Scientist: The target is glutaredoxin from Gammaproteobacteria: MSQREETTAVFQVYSRAGCHLCEVLIEELLALARGRATVDVRDVDTRDDWRQEYGLRVPVVELEGRFLCQFELDRAAIAQALRGNAA

The starting nanobody, numbered sequentially, is: QVQLVESGGGLVQPGGSLRLSCAASGFTISSYVMTWVRQAPGKGPEWIAVITTSGLTDRTDSTKGRFTISRDNAKNTLYLQMTSLKPEDTALYYCAKHDSSNPEAEYRGPGTQVTVSS

Modelled complex:
Amino acid sequence: MSQREETTAVFQVYSRAGCHLCEVLIEELLALARGRATVDVRDVDTRDDWRQEYGLRVPVVELEGRFLCQFELDRAAIAQALRGNAA
Amino acid sequence: QVQLVESGGGLVQPGGSLRLSCAASGFTISSYVMTWVRQAPGKGPEWIAVITTSGLTDRTDSTKGRFTISRDNAKNTLYLQMTSLKPEDTALYYCAKHDSSNPEAEYRGPGTQVTVSS
């Protein structure tokens, strides 16, 4: 039986090389998103627009452009986003 | 009313040390993510260091091993200990208060000037 064609949620994590807070947050997010969403990690230093928007606030978590949390994971916000993404 | 006031800047020789302070009022410093940011003349701002609500810290590679962020909750004050200062560290240094769940709730202080010159 083929997999459903449902859109899988994609979190964006704006991050920086060598960022320990980023590593901690990404590991937590991956555990919460397992089997429900994917995580797109973006290095802010590879694009000027990302550096300008996010470079003073890494890590930043968005769900398809919608801000969820920054610096440290808001587990409740992530859980809520995962429930609401099916809509 | 939220207020952040930085101090401890000044003129220092290369290789020297400074401790910057950021006195907070109107909120409890340990309840928010706090950062240090610097801005050199004619350049964009550069993130330096962060301390989270749980006390986890991080810092940028350019200050690797030279700068340490800390806080004293009894005095409601954030610190940046700077050592092995270089001319390229010359900048306006300011602290900022962040809400992890609201990016629009950022507040920054006016900053303190650090000048590293031989």
């Amino acid at each position: 039986m083929s997999q459903r064609e449902e859109t899988t949620a994609v979190f964006q994590v704006y991050s920086r090389a060598g960022c320990h807070l980023c590593e901690v947050l990404i590991e937590e997010l991956l555990a919460l998103a397992r089997g429900r969403a994917t995580v797109d990690v973006r290095d802010v230093d590879t694009r000027d627009d990302w550096r300008q928007e996010y470079g003073l606030r890494v890590p930043v978590v968005e769900l398809e452009g919608r801000f969820l949390c920054q610096f440290e994971l808001d587990r409740a916000a992530i859980a809520q986003a995962l429930r609401g993404n099916a809509a | 009313q939220v207020q952040l006031v930085e101090s401890g800047g000044g003129l220092v020789q290369p290789g020297g040390s400074l401790r910057l302070s950021c006195a907070a009022s109107g909120f409890t410093i340990s309840s928010y993510v706090m950062t240090w940011v610097r801005q050199a003349p004619g350049k964009g701002p550069e993130w330096i260091a962060v301390i989270t609500t749980s006390g986890l810290t991080d810092r940028t590679d350019s200050t690797k091993g030279r700068f340490t962020i800390s806080r004293d909750n009894a005095k409601n004050t954030l610190y940046l200990q700077m050592t092995s200062l270089k001319p390229e560290d010359t900048a306006l240094y300011y602290c900022a208060k962040h809400d992890s769940s609201n990016p629009e709730a950022e507040y920054r202080g006016p900053g303190t000037q650090v000048t590293v010159s031989s």

Colleague: All structures and binding changes here are computed predictions, not laboratory measurements.

Scientist: The first round is L56E/D58S. In the binder's CDR2, Leu56 and Asp58 both rest against target His20 and Leu21, and Asp58 hydrogen-bonds to their backbone. What happens?

Colleague: Predicted binding is about the same, so the starting design remains the parent. Glu56 only grazes Leu21, while Ser58 touches it and keeps the bond to His20. A small hydroxyl can apparently do part of the aspartate's job.

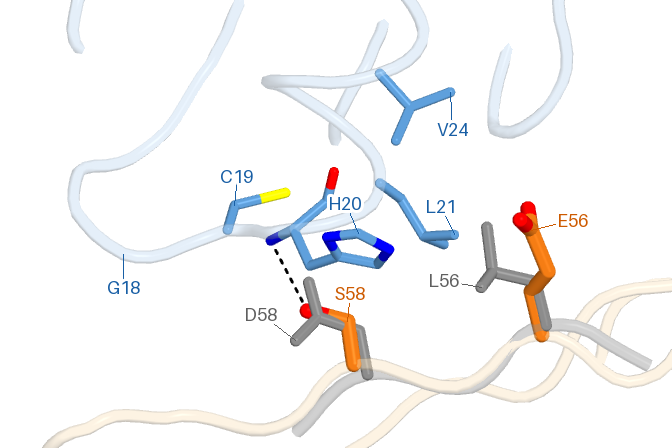
L56E/D58S beside target His20, Leu21 and Val24, with old side chains gray, new ones orange and target residues blue. In every panel, a dashed line is a polar contact in that particular model; the text follows the consensus of the predictions, so the two can differ.

Scientist: What about L56A/S100F? Binder Ser100, in CDR3, hydrogen-bonds to the backbone of target Gln70.

Colleague: That is predicted to weaken binding. Phe100 trades those bonds for contact with target Asp74, and Ala56 hardly reaches target Leu21. Either loss could be responsible.

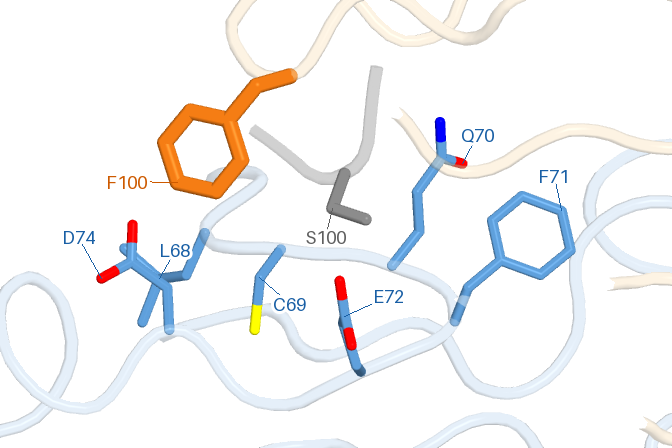
S100F near target Gln70, Phe71 and Asp74.

Scientist: V33A/D58N changes the binder's aspartate along with CDR1 Val33, which lies against target Phe71 and Glu72.

Colleague: It is a large predicted loss. Ala33 makes no lasting contact, and Asn58 touches target Leu21 without the backbone bonds. Alanine is probably too short to cover the aromatic ring, though both mutations remove something.

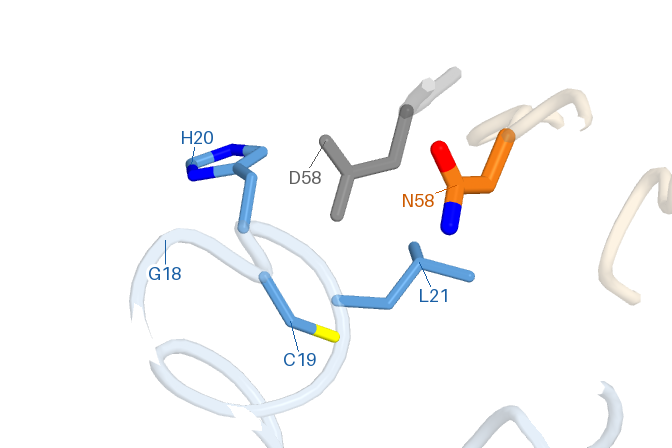
D58N beside target Cys19, His20 and Leu21.

Scientist: And T53Y/D99T? Binder Thr53 hydrogen-bonds to target Glu72, and binder Asp99 bonds through its backbone to target Gln70.

Colleague: Predicted binding hardly changes, and the parent stays. Tyr53 only brushes Glu72, but binder Thr52 picks up a hydrogen bond there, perhaps compensating. Thr99 keeps the backbone bond, which needs no particular side chain.

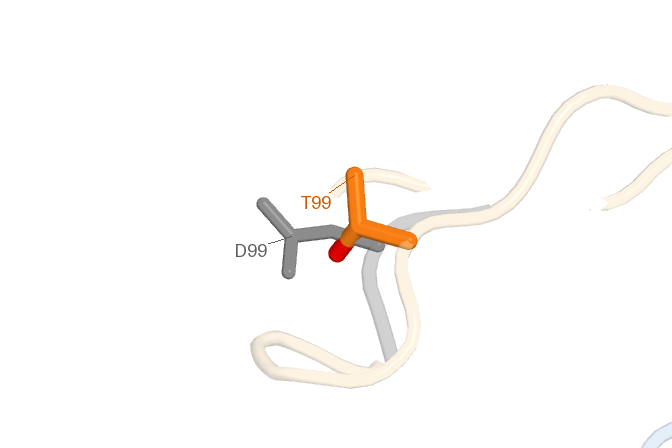
D99T, with no target residue close enough to draw.

Scientist: V33K/S101V replaces the binder's valine beside target Phe71, plus its Ser101, which hydrogen-bonds to target Asp74.

Colleague: This design is far less likely to bind, by the model. It has no reliable placement on the target, so there are no contacts to interpret. Burying a lysine's charge against Phe71 is one plausible cost.

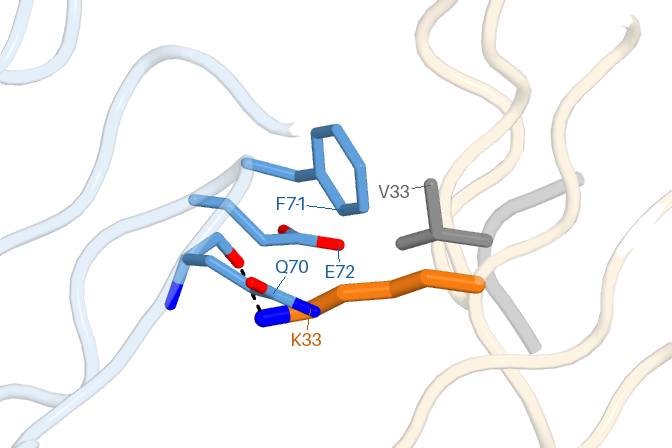
V33K with target Gln70, Phe71 and Glu72.

Scientist: How does L56Q/N102T fare? Binder Leu56 meets target His20 and Leu21, while binder Asn102 just skims target Phe67 and Gln70.

Colleague: It is a poorer predicted binder. Thr102 gains a backbone bond to Gln70, but binder Ser100 and Ser101 each lose a hydrogen bond. Gln56 makes only glancing contact with target Leu21 and Val24, a greasy patch that may suit an amide less well.

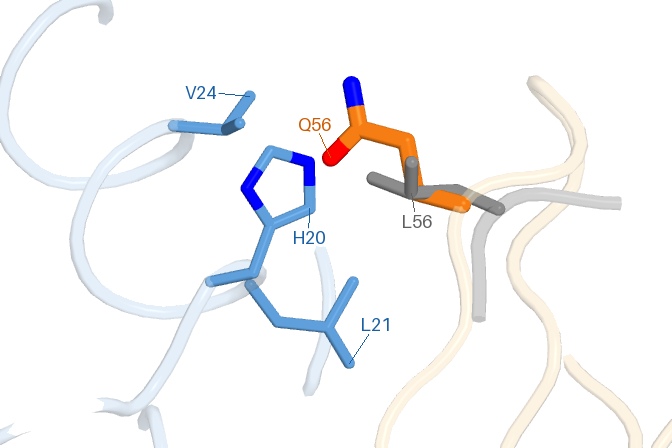
L56Q near target His20, Leu21 and Val24.

Scientist: D58H/H98S alters the binder's aspartate at the backbone of target His20 and Leu21, and CDR3 His98, which sits against target Phe71.

Colleague: The pair is predicted to weaken binding sharply. His58 touches target Cys19 and Leu21 but forms neither backbone bond, and Ser98 has no stable contact. The binder seems to loosen its hold in both places at once.

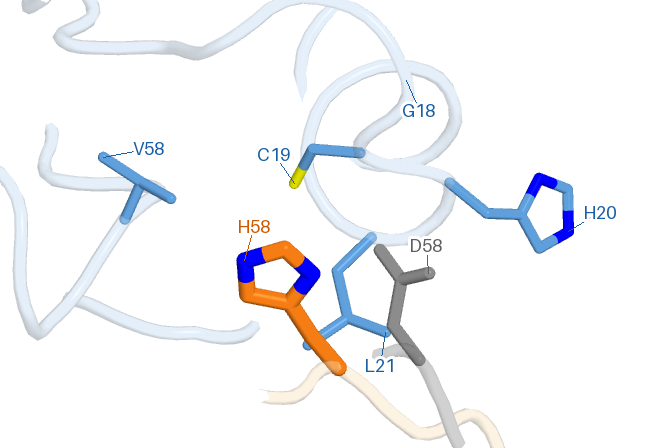
D58H beside target Cys19, His20 and Leu21.

Scientist: Suppose the binder gets H98I/S100E, changing that histidine and the serine bonded to target Gln70?

Colleague: That is a predicted loss. Ile98 contacts target Gln70 and Phe71, and Glu100 keeps the bond between backbones. However, its carboxylate lies near target Glu72, so charge repulsion may contribute.

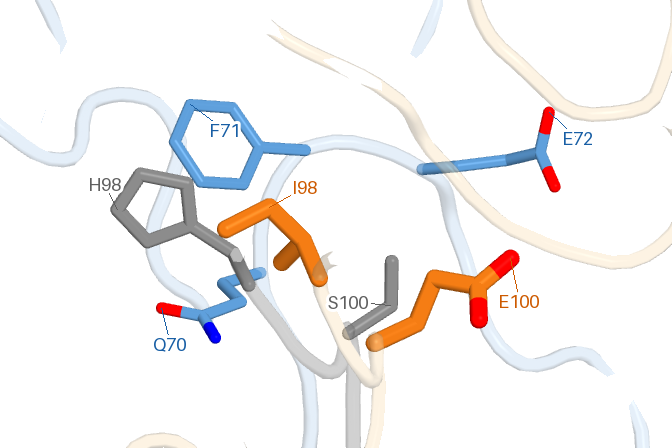
H98I/S100E with target Gln70, Phe71 and Glu72.

Scientist: Next is V33L/T57S. Binder Val33 contacts target Phe71 and Glu72, whereas binder Thr57 scarcely meets target Leu21.

Colleague: It is a much poorer predicted binder. Leu33 retains both partners and Ser57 has no consistent one. Elsewhere, binder Thr35, Pro45 and Asp58 no longer nestle against target Phe71, Leu56 and His20, respectively. The longer leucine may shift the whole binder, but its effect isn't isolated.

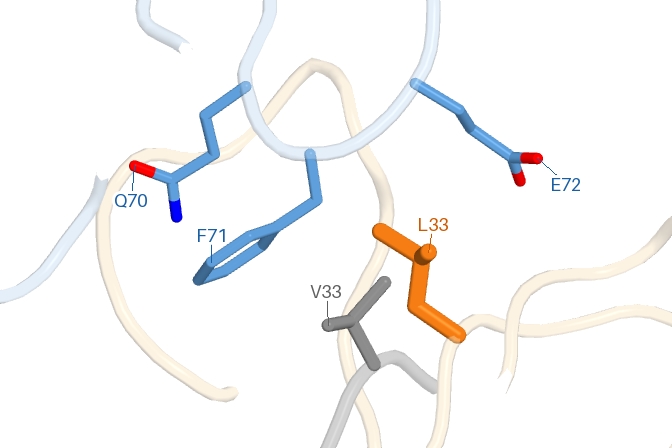
V33L beside target Gln70, Phe71 and Glu72.

Scientist: What of L56D/P103G? Besides the binder's leucine at target His20 and Leu21, it replaces CDR3 Pro103, which leans on target Phe67.

Colleague: Binding is predicted to weaken. Asp56 still touches Leu21. The Gly103 backbone bonds to target Gln70, while binder Asp99 and Ser100 lose their bonds to it. Exchanging rigid proline for flexible glycine probably lets the loop rearrange.

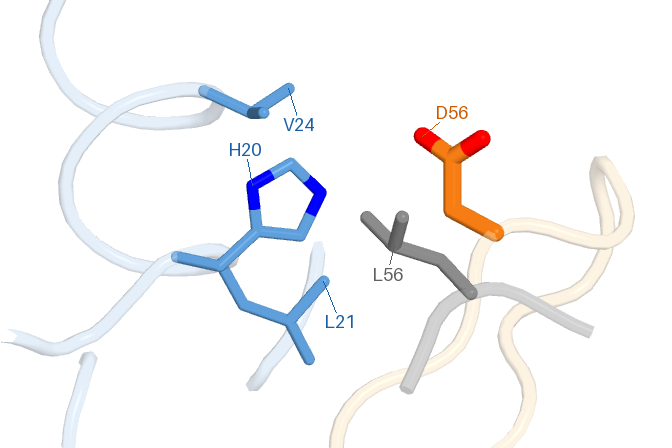
L56D near target His20, Leu21 and Val24.

Scientist: T35V/L56M changes the same leucine and binder Thr35, a CDR1 neighbor of target Phe71.

Colleague: By the model, it is less likely to bind. Met56 spans target His20, Leu21 and Val24, but Val35 nearly loses Phe71, and binder Asp99 loses its bond to target Gln70. Valine resembles threonine in size, so the missing hydroxyl may matter.

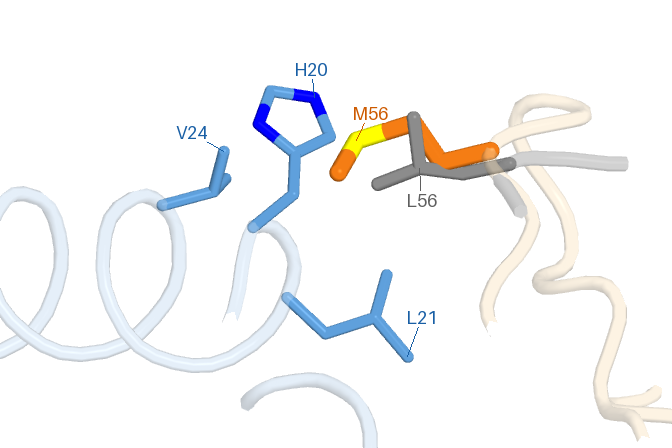
L56M with target His20, Leu21 and Val24.

Scientist: Then V33H/D58S, at the binder's valine against target Phe71 and Glu72 and its aspartate bonded to target His20 and Leu21?

Colleague: This is predicted to strengthen binding and becomes the parent. His33 keeps both partners, and Ser58 rests on Leu21. Binder Thr52 and Ser54 gain hydrogen bonds to Glu72, although binder Ser100 loses its bonds to target Gln70. D58S appeared earlier in a neutral pair, which hints that histidine helps CDR2 settle around Glu72 without proving it.

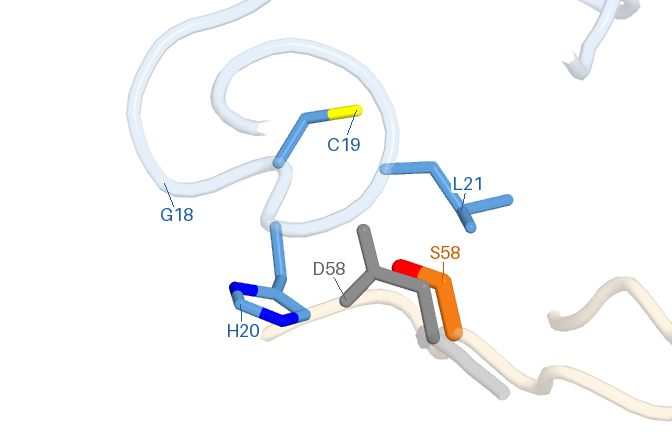
D58S beside target Cys19, His20 and Leu21.

Scientist: On that parent comes L56S/P103R. Binder Leu56 now contacts target Leu21, and binder Pro103 still meets target Phe67.

Colleague: The predicted loss is large. Arg103 stays against Phe67, but Ser56 only skims target Leu21 and Glu72, and binder Thr53 loses its bond to Glu72. Less hydrophobic cover and a looser CDR3 could both contribute.

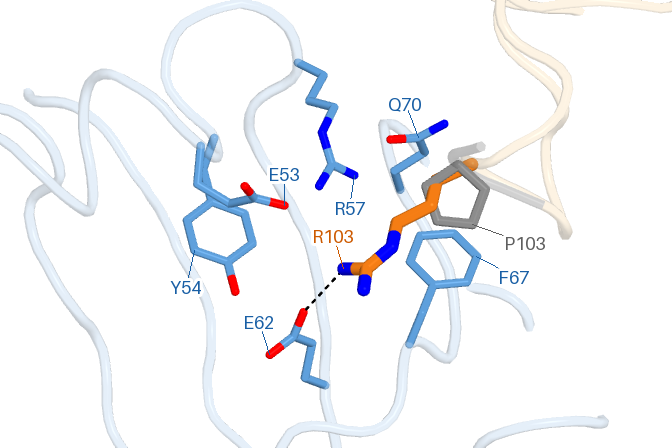
P103R among target Arg57, Phe67 and Gln70.

Scientist: And L56M/S101K? That is the binder's leucine on target Leu21 again, with its Ser101, which now just brushes target Phe67.

Colleague: It is a better predicted binder, and both mutations carry forward. Met56 reaches target Leu21 and Val24, while Lys101 forms a salt bridge with target Asp74. Wider nonpolar contact and paired charges may both help, though methionine did not ensure a gain alongside T35V.

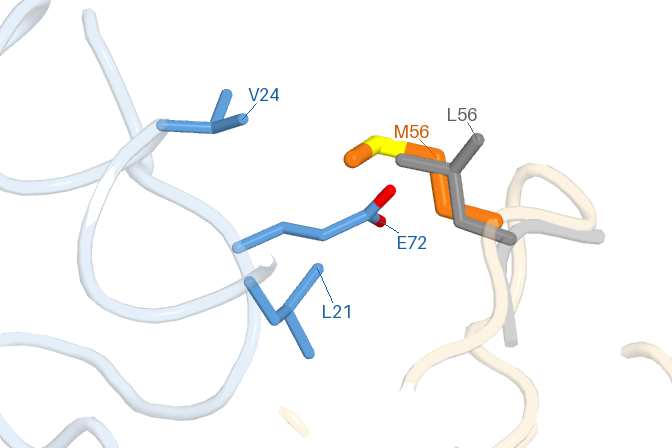
L56M near target Leu21, Val24 and Glu72.

Scientist: V50K/S58T is next. In CDR2, Val50 touches target Leu21 and Phe71, and Ser58 touches that same leucine.

Colleague: The model makes binding far less likely and finds no dependable arrangement of the complex. A lysine between two hydrophobic residues is the likelier problem, but threonine's extra methyl can't be excluded.

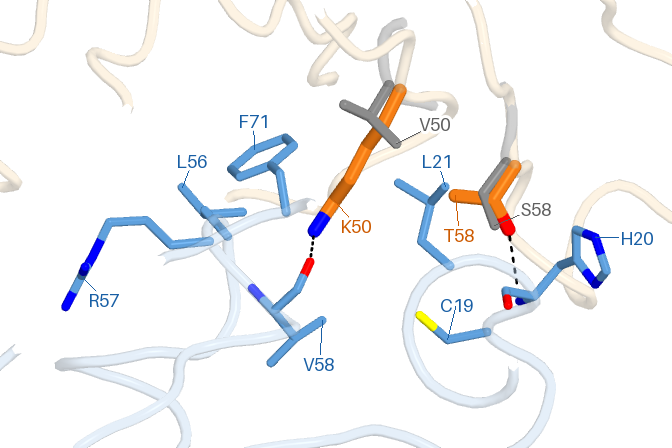
V50K/S58T with target His20, Leu21 and Phe71.

Scientist: What about D99Y/S100L? Binder Asp99 has its backbone bond to target Gln70, and binder Ser100 lightly touches target Phe67, Cys69 and Gln70.

Colleague: It is predicted to weaken binding greatly. Tyr99 keeps the bond and Leu100 still makes only faint contacts, so the contacts don't explain the drop. Possibly the loop accommodates bulky side chains poorly here.

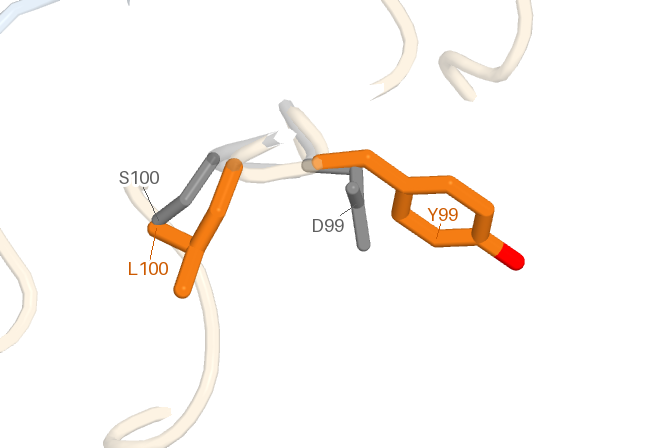
D99Y/S100L, with no target residue near enough to draw.

Scientist: T52S/T53S removes a methyl from each of two CDR2 threonines. Both hydrogen-bond to target Glu72, and Thr52 also touches target Leu21.

Colleague: That is a predicted gain, and both are kept. Ser52 holds the bond to Glu72, while Ser53 only grazes it. Binder Met56 adds contacts with target His20 and Glu72, and binder Ser58 shifts its packing from Leu21 to target Cys19. The smaller side chains may let the loop sit closer.

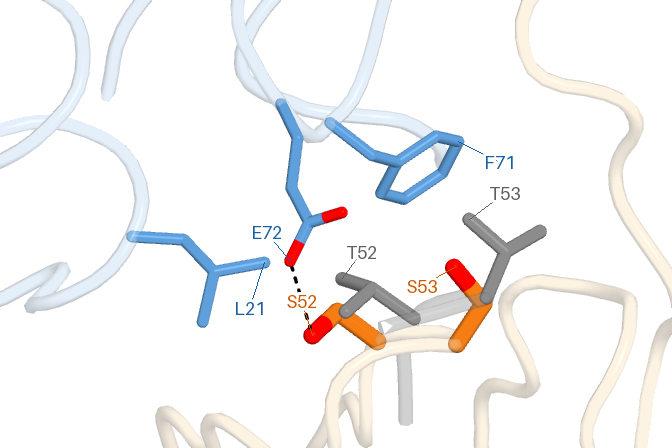
T52S/T53S beside target Leu21, Phe71 and Glu72.

Scientist: Which design is best overall?

Colleague: The one carrying V33H/T52S/T53S/L56M/D58S/S101K, a far better predicted binder than the start: QVQLVESGGGLVQPGGSLRLSCAASGFTISSYHMTWVRQAPGKGPEWIAVISSSGMTSRTDSTKGRFTISRDNAKNTLYLQMTSLKPEDTALYYCAKHDSKNPEAEYRGPGTQVTVSS

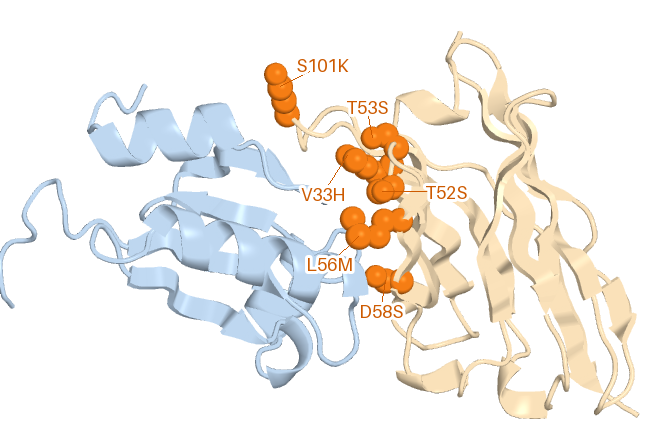
The final complex, with the target pale blue, the binder pale orange and mutated side chains as orange spheres.

Scientist: So what does this target want from a binder?

Colleague: The predictions favor a close fit around target Phe71, supplied by binder His33, Thr35, Val50 and His98. Pairs that put alanine, leucine or lysine at 33, lysine at 50 or serine at 98 all bring large predicted losses. Because mutations come in pairs, these individual preferences remain inferences.

In CDR2, the predictions favor small hydroxyl side chains, with Ser52 and Ser54 bonding to target Glu72 and, in the final complex, Ser58 bonding to the backbone of target His20 and Leu21. A long, flexible, nonpolar residue at binder position 56 covers that helix out to target Val24. Framework Val37, Pro45 and Trp47 surround the target's own Leu56.

In CDR3, they favor keeping the backbone bonds from positions 99 and 100 to target Gln70, and Pro103 against target Phe67. Binder Lys101 is retained, though its salt bridge is not among the final contacts. They argue against replacing that proline or putting a bulky or acidic side chain at binder position 100.